User: The target is molybdopterin-guanine dinucleotide biosynthesis protein B from Hyphomicrobium.

Target sequence: MPRPTSRRRARSLQARRLVARPPIFVGIVGWKNSGKTTLVERLIPLLAARGLRVMTVKHTHHDLRPSDGNTDGERHARAGAIKTIVIAPQVWEIDGKRQFGPPPELAEIAPHVAEADIVLIEGFKRAPIPKIEVRRTASPTNEPLAPSDSRIVAVAADHQADAAGLPLFDLDDAEGIAAFIAGLAR

Starting binder: METVDELYERLGKEADSPEAFTILQLMYIEYAEKAEEKGGPSPEEIREKFAELFKEFLGEEALEEFLKNQ

Folding the sequences together gives this model.
């Protein structure tokens, strides 16, 4: 087992690969029916049009329904995502193909992640990554997340929300939101 | 929660991987999720722990890249 004082020759090789720009993770978070899924689908082609390879990940606590040819992963692929992953308690999907059993080991996921410029993660409210909070008036739960989470860096809402000093986007301004996200990758 | 020794063992298996930085990013996200679910270390404590891991196993440039997103 390697210890903290052990150094590996491969670290310098990994540093060279880091200069080749690893992916950045950006979360799209919010309460049920806040518009997260629709926003993710709109962002994919806008980020791709900026020359960015977009991967999506959806993390859910609900069991997945049987595939019907229009799953989240299939919609993301049609929108231009280079890779899609959905993770649920009993199953997971890669590019819309259902896998049963526990989620894969991180080393199995990592090559897919490494191919992206941006990884959009939906539904992982407390992830330690930059996140955009989505709010809609119609959402049955609408307590703001930003006041209690310093990793939320912007708010997108269908109303004049209190963004606690953060950038506030109209939820329909997908181009502005995409530009903001692209700027995080720089 | 994974112990320090368990984290080092997982990372040691992957340290020569071309995806080592990405694997450590994913380990950080996974660890933070479990800590929140189980009432483990604070987000600040986890960030400091993983900053040390990025530096020790992948070097200073990797640490700087990790910190850009904190």
């Amino acid at each position: 087992m390697p210890r903290p004082t052990s150094r590996r020759r491969a670290r310098s090789l990994q540093a060279r690969r880091l200069v080749a720009r690893p992916p950045i993770f950006v979360g799209i978070v919010g309460w049920k029916n806040s518009g997260k899924t629709t926003l993710v689908e709109r962002l994919i082609p806008l980020l791709a049009a900026r020359g960015l390879r977009v991967m999506t990940v959806k993390h859910t606590h609900h069991d997945l329904r049987p595939s019907d040819g229009n799953t989240d992963g299939e919609r993301h692929a049609r929108a231009g995502a280079i890779k899609t992953i959905v993770i649920a308690p009993q199953v997971w999907e890669i590019d819309g193909k259902r896998q049963f059993g526990p989620p894969p080991e991180l080393a199995e996921i990592a090559p897919h992640v490494a191919e992206a410029d941006i990884v959009l993660i939906e539904g992982f409210k407390r992830a330690p990554i930059p996140k955009i909070e989505v709010r809609r008036t119609a959402s049955p739960t609408n307590e703001p997340l930003a006041p209690s989470d310093s990793r939320i860096v912007a708010v997108a809402a269908d109303h004049q929300a209190d963004a606690a000093g953060l950038p506030l986007f109209d939820l329909d301004d997908a181009e502005g939101i995409a530009a903001f996200i692209a700027g995080l990758a720089r | 929660m994974e112990t320090v020794d368990e984290l080092y063992e997982r990372l040691g298996k992957e340290a020569d991987s071309p995806e080592a930085f990405t694997i450590l990013q994913l380990m950080y996200i996974e660890y933070a999720e479990k800590a929140e679910e189980k009432g483990g270390p604070s987000p600040e404590e986890i960030r400091e722990k993983f900053a040390e891991l990025f530096k020790e196993f992948l070097g200073e440039e990797a640490l700087e890249e990790f910190l850009k997103n904190q």

Reply: All structures here are computer models, and the effects on binding are predicted from them, not measured.

User: What does E36R do? The binder's E36, in helix 2, forms a salt bridge with target R126.

Reply: Predicted binding is improved, and this design becomes the template. R36 still lies against target R126 despite their like charges, so that contact does not explain the gain. Packing elsewhere may help, as binder L26 adds target A107 and I109.

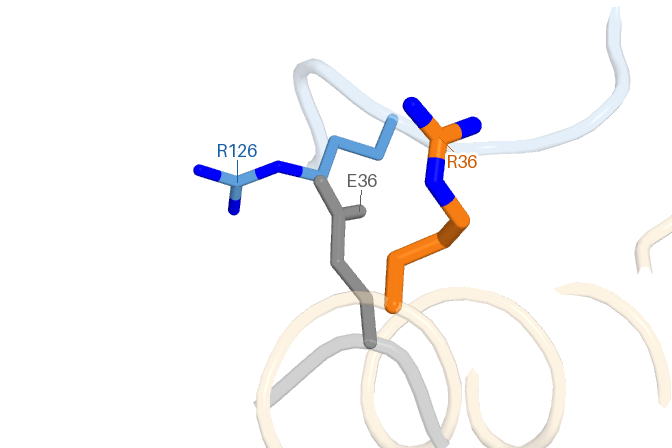
E36R beside target R126, with the old side chain gray, the new one orange and target residues blue. In every panel, a dashed line is a polar contact in that particular model; the description keeps to bonds found in a majority of the models.

User: What about E30F+L58Q? Binder E30 hydrogen-bonds to the backbone of target L106, and L58 touches target L13.

Reply: This design comes out far behind in the prediction, with no reliable placement on the target. Phenylalanine cannot make that hydrogen bond and glutamine is less hydrophobic than leucine, so either could be responsible.

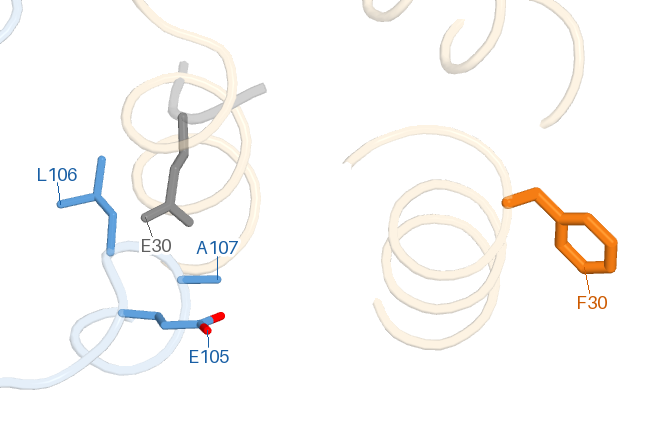
E30F overlaid on the template's pose, near target E105, L106 and A107.

User: And P18F? This binder loop proline only grazes target R16.

Reply: Predicted binding is sharply reduced, and the binder's position becomes uncertain. Proline may shape the loop before helix 2, or the ring may lack room.

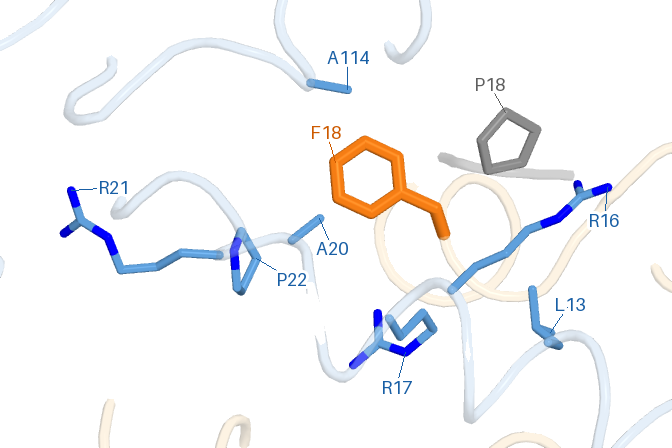
P18F on the template's pose, with target residues including R16, R17 and A20.

User: How does A20D+F21Y+L26A fare? Binder A20 brushes target L13, F21 touches target P22, and L26 sits against target F25, L106, A107, I109 and A110.

Reply: It falls far behind in the prediction and yields no dependable pose. Shrinking L26 plausibly leaves a hydrophobic patch uncovered, though the other substitutions may contribute.

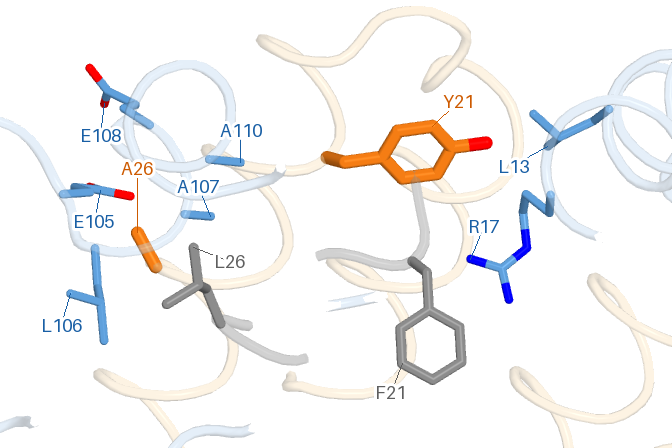
L26A and F21Y on the template's pose, with target residues including L13, L106 and A110.

User: What happens with E33K? Binder E33 touches target F124, forms a salt bridge with R126, and hydrogen-bonds to the target backbone at R126 and A127.

Reply: Predicted binding is greatly reduced, without a convincing complex. Lysine probably suffers from placing a positive charge where glutamate pairs with target R126.

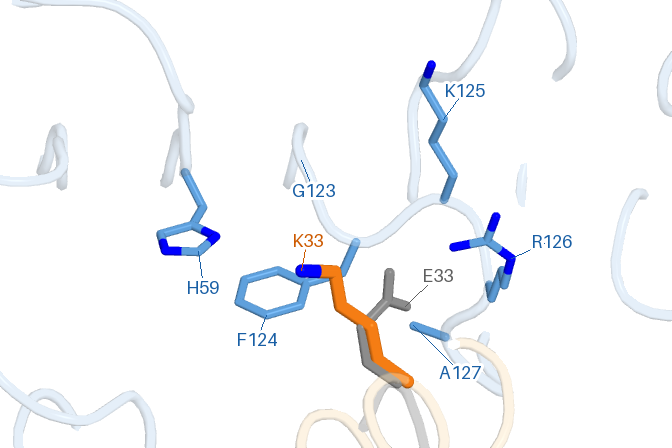
E33K on the template's pose, near target H59, F124, R126 and A127.

User: And G12I+E30D? Binder G12 has no lasting target contact, while E30 bonds to the backbone of target L106, near E105.

Reply: The design comes out behind in the prediction. The pose shifts, and D30 still touches target L106 but loses the hydrogen bond. Aspartate may be too short, although I12, still without steady contact, could affect the fold.

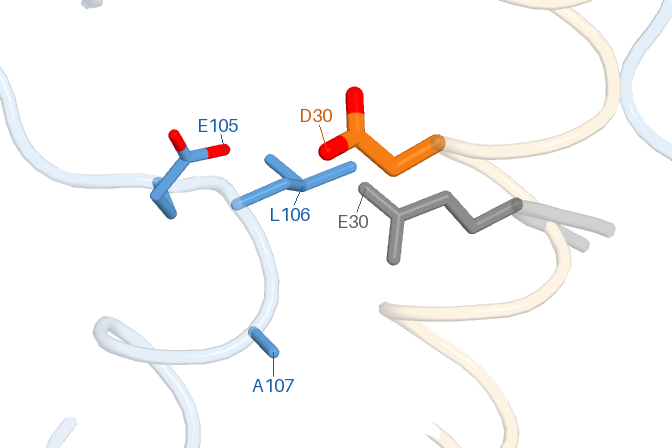
E30D beside target E105, L106 and A107.

User: What about L11A+D16G+N69R? Binder L11 has no steady contact, D16 forms a salt bridge with target R9, and the backbone of N69 bonds to target R151.

Reply: Predicted binding is improved, so all three join E36R in the template. In a shifted pose, R69 keeps the bond to target R151, touches I24 and hydrogen-bonds to the target backbone at P22 and P23. Neither A11 nor G16 holds a contact, so arginine's reach is a likely explanation, though it is not tested alone.

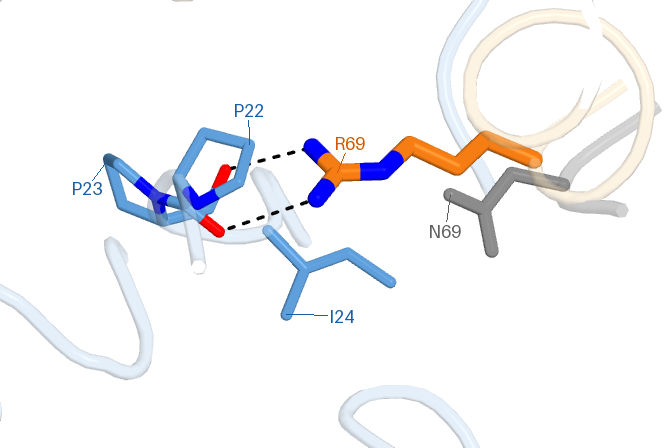
N69R beside target P22, P23 and I24.

User: How about T22V+R69N? Binder T22 rests on target F25 and A110, and R69 makes the bonds just described.

Reply: The prediction puts it far behind. The binder shifts, with V22 meeting target P23, F25, M55, V113 and V119, and N69 only target P130. Losing the arginine's bonds may outweigh the new hydrophobic packing.

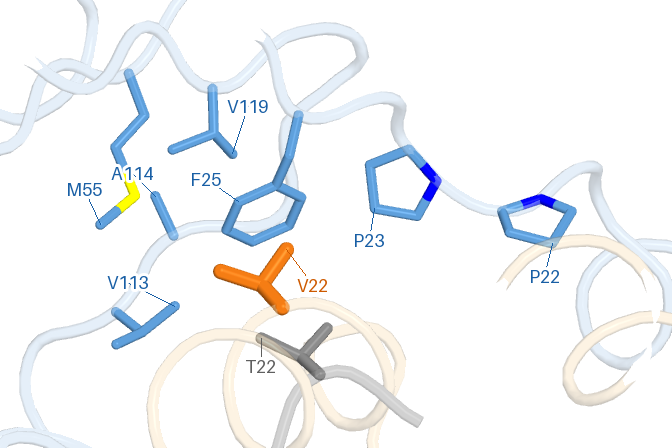
T22V among target residues including P23, F25, M55, V113 and V119.

User: And E19R+L26R+R69I? Binder E19 skims target A110, P111 and A114, L26 covers the hydrophobic patch, and R69 bonds to the target backbone.

Reply: Predicted binding is strongly reduced, and no clear pose emerges. Burying a charge at 26 and removing side-chain hydrogen bonds at 69 are both plausible costs.

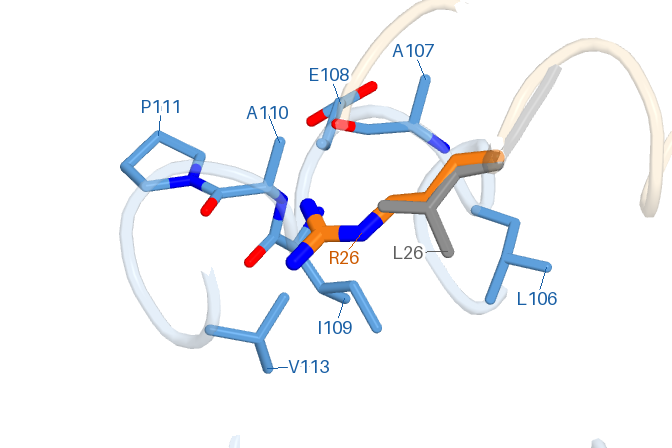
L26R on the template's pose, near target L106, A107, I109 and A110.

User: What does F21Y+I29G do? Binder F21 touches target P22, and I29 lies against target F25, L106 and I129.

Reply: It comes out far behind in the prediction. The pose shifts, and Y21 keeps target P22, but G29 hardly reaches target P128. Glycine probably sacrifices hydrophobic packing and may loosen helix 2.

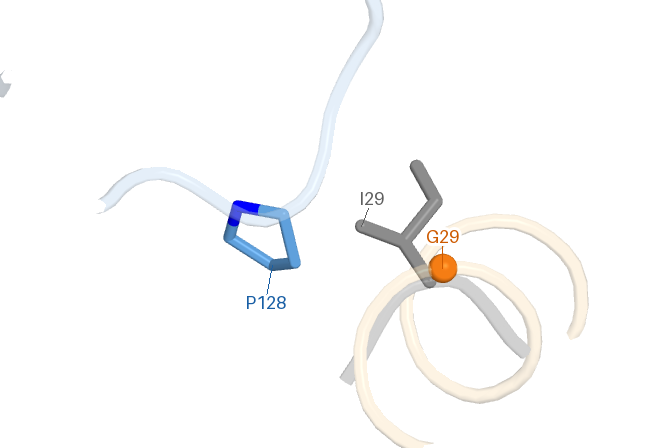
I29G near target P128, with the old binder overlaid on the new pose.

User: And E30H+R69H? Both binder residues bond to the target backbone, E30 at L106 and R69 at P22 and P23.

Reply: Predicted binding is much reduced, with no trustworthy arrangement. Histidine may lack the reach or geometry for those bonds at either position.

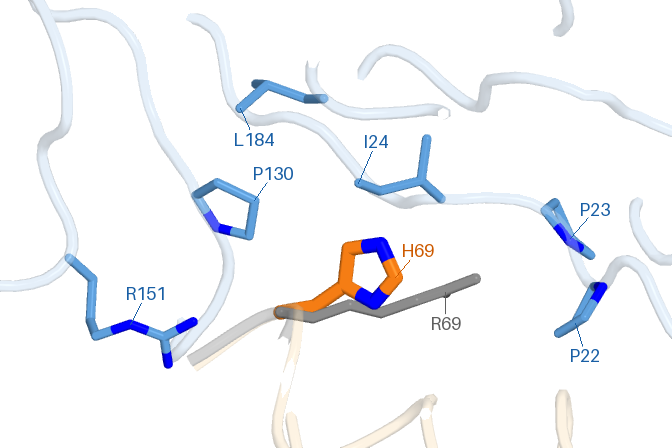
R69H on the template's pose, near target P22, P23, I24 and R151.

User: How does E33D+E61L+K68M do? Binder E33 contacts target F124 and A127, E61 forms a salt bridge with target R16, and K68 bonds to the backbone of target R186.

Reply: In the prediction it lands far behind, lacking a well-defined pose. Disturbing several polar contacts at once may explain this, but no single substitution can be blamed.

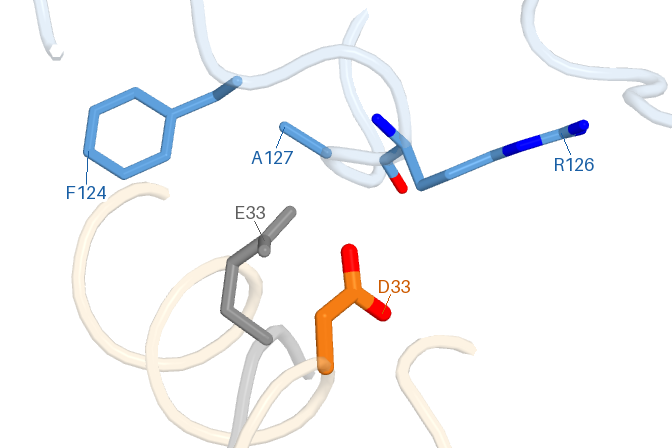
E33D on the template's pose, beside target F124, R126 and A127.

User: What about R10G+L26F+R36E? Binder R10 forms a salt bridge with target E105, L26 occupies the hydrophobic patch, and R36 touches target R126.

Reply: Predicted binding is heavily reduced. F26 keeps the patch and adds target V113, and E36 touches target R126. However, the pose shifts, and both the R10 salt bridge and binder E30's hydrogen bond disappear. Those losses, or the ring's bulk, may be the cause.

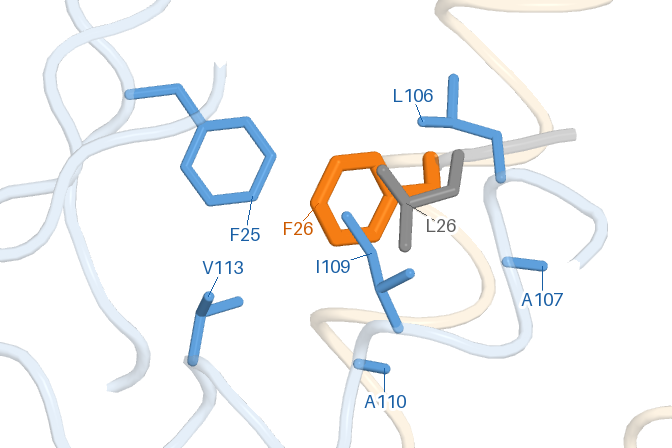
L26F against target F25, L106, A107, I109, A110 and V113.

User: And L26I+E30Y? Binder L26 and E30 both contact target L106, with L26 also covering the surrounding patch.

Reply: This pair comes out far behind in the prediction. The binder docks differently, I26 meeting target F25, V57 and W92, and Y30 meeting target I87, W92 and P103. The original pair probably helps seat helix 2 over target L106.

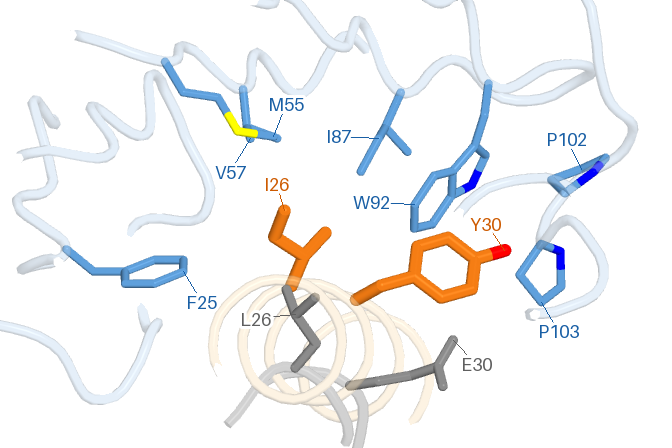
L26I and E30Y with target residues including F25, V57, I87, W92 and P103.

User: What happens with F21L+E33T? Binder F21 touches target P22, while E33 touches target F124 and bonds to the backbone of target A127.

Reply: The design comes out ahead in the prediction and becomes the template. With a shift in pose, L21 reaches target V19 as well as P22, and T33 rests against target F124 and R126. An acid at 33 thus appears dispensable, though either substitution could supply the gain.

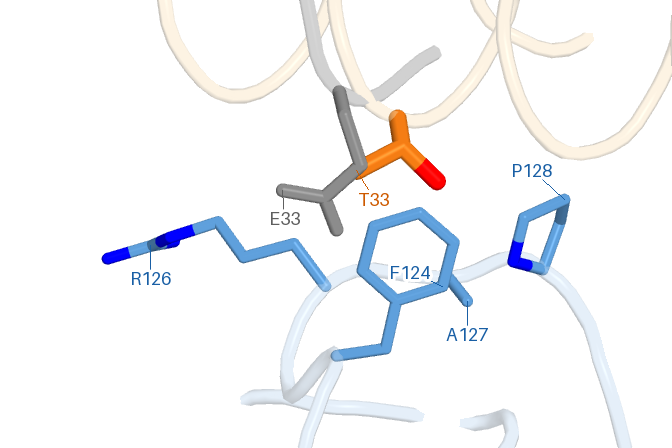
E33T beside target F124, R126, A127 and P128.

User: And Q25F+M27N+A32I? Binder Q25 touches target P22, M27 grazes target A107, and A32 sits against target P128.

Reply: Predicted binding is greatly reduced, and the docking is unresolved. Larger side chains at 25 and 32 may crowd the target's prolines, and asparagine may weaken the helix.

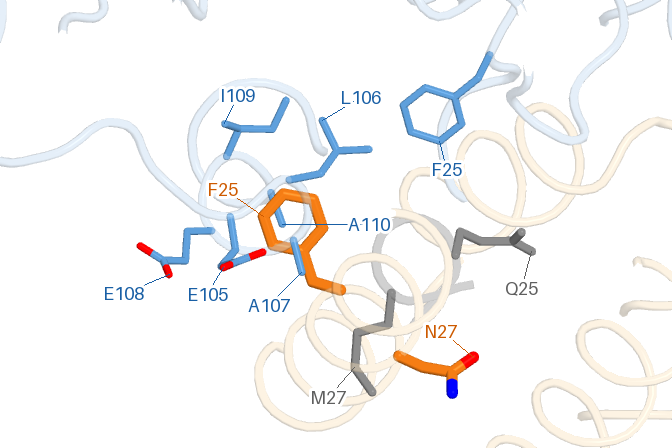
Q25F and M27N on the template's pose, near target F25, L106, A107 and A110.

User: Which design is best overall?

Reply: The one carrying L11A+D16G+F21L+E33T+E36R+N69R. It comes out far ahead of the start in the prediction, with a confidently modelled interface.

Its sequence: METVDELYERAGKEAGSPEALTILQLMYIEYATKAREKGGPSPEEIREKFAELFKEFLGEEALEEFLKRQ

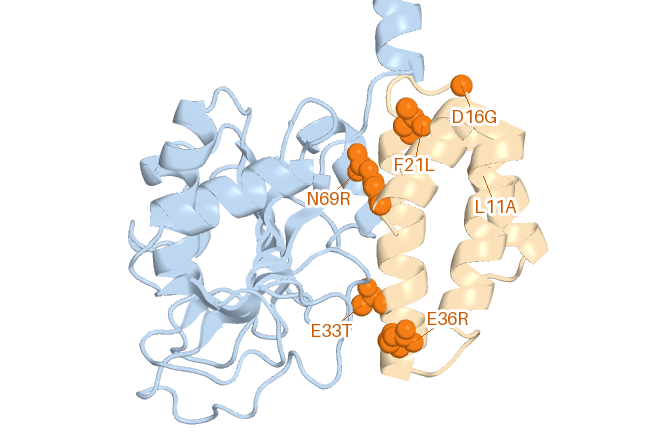
The final complex, target pale blue and binder pale orange, with side chains that differ from the start as orange spheres.

User: What does this target want from a binder?

Reply: The predictions favor a helix with medium-sized aliphatic side chains, L26 and I29, covering the target's hydrophobic surface around F25, L106, A110 and I129. At one end, binder L21 meets target V19 and P22. At the other, small A32 and neutral T33 fit against the target loop from F124 to P128, with binder R36 alongside. They also favor long polar side chains that reach the target backbone: E30 for target L106, and R69 for target P22 and P23.

They disfavor phenylalanine at binder position 18 and lysine at 33, each tested alone. Designs that replace L26, E30 or R69, strip I29 to glycine, or enlarge Q25 and A32 also fall behind, though that evidence comes from combined substitutions.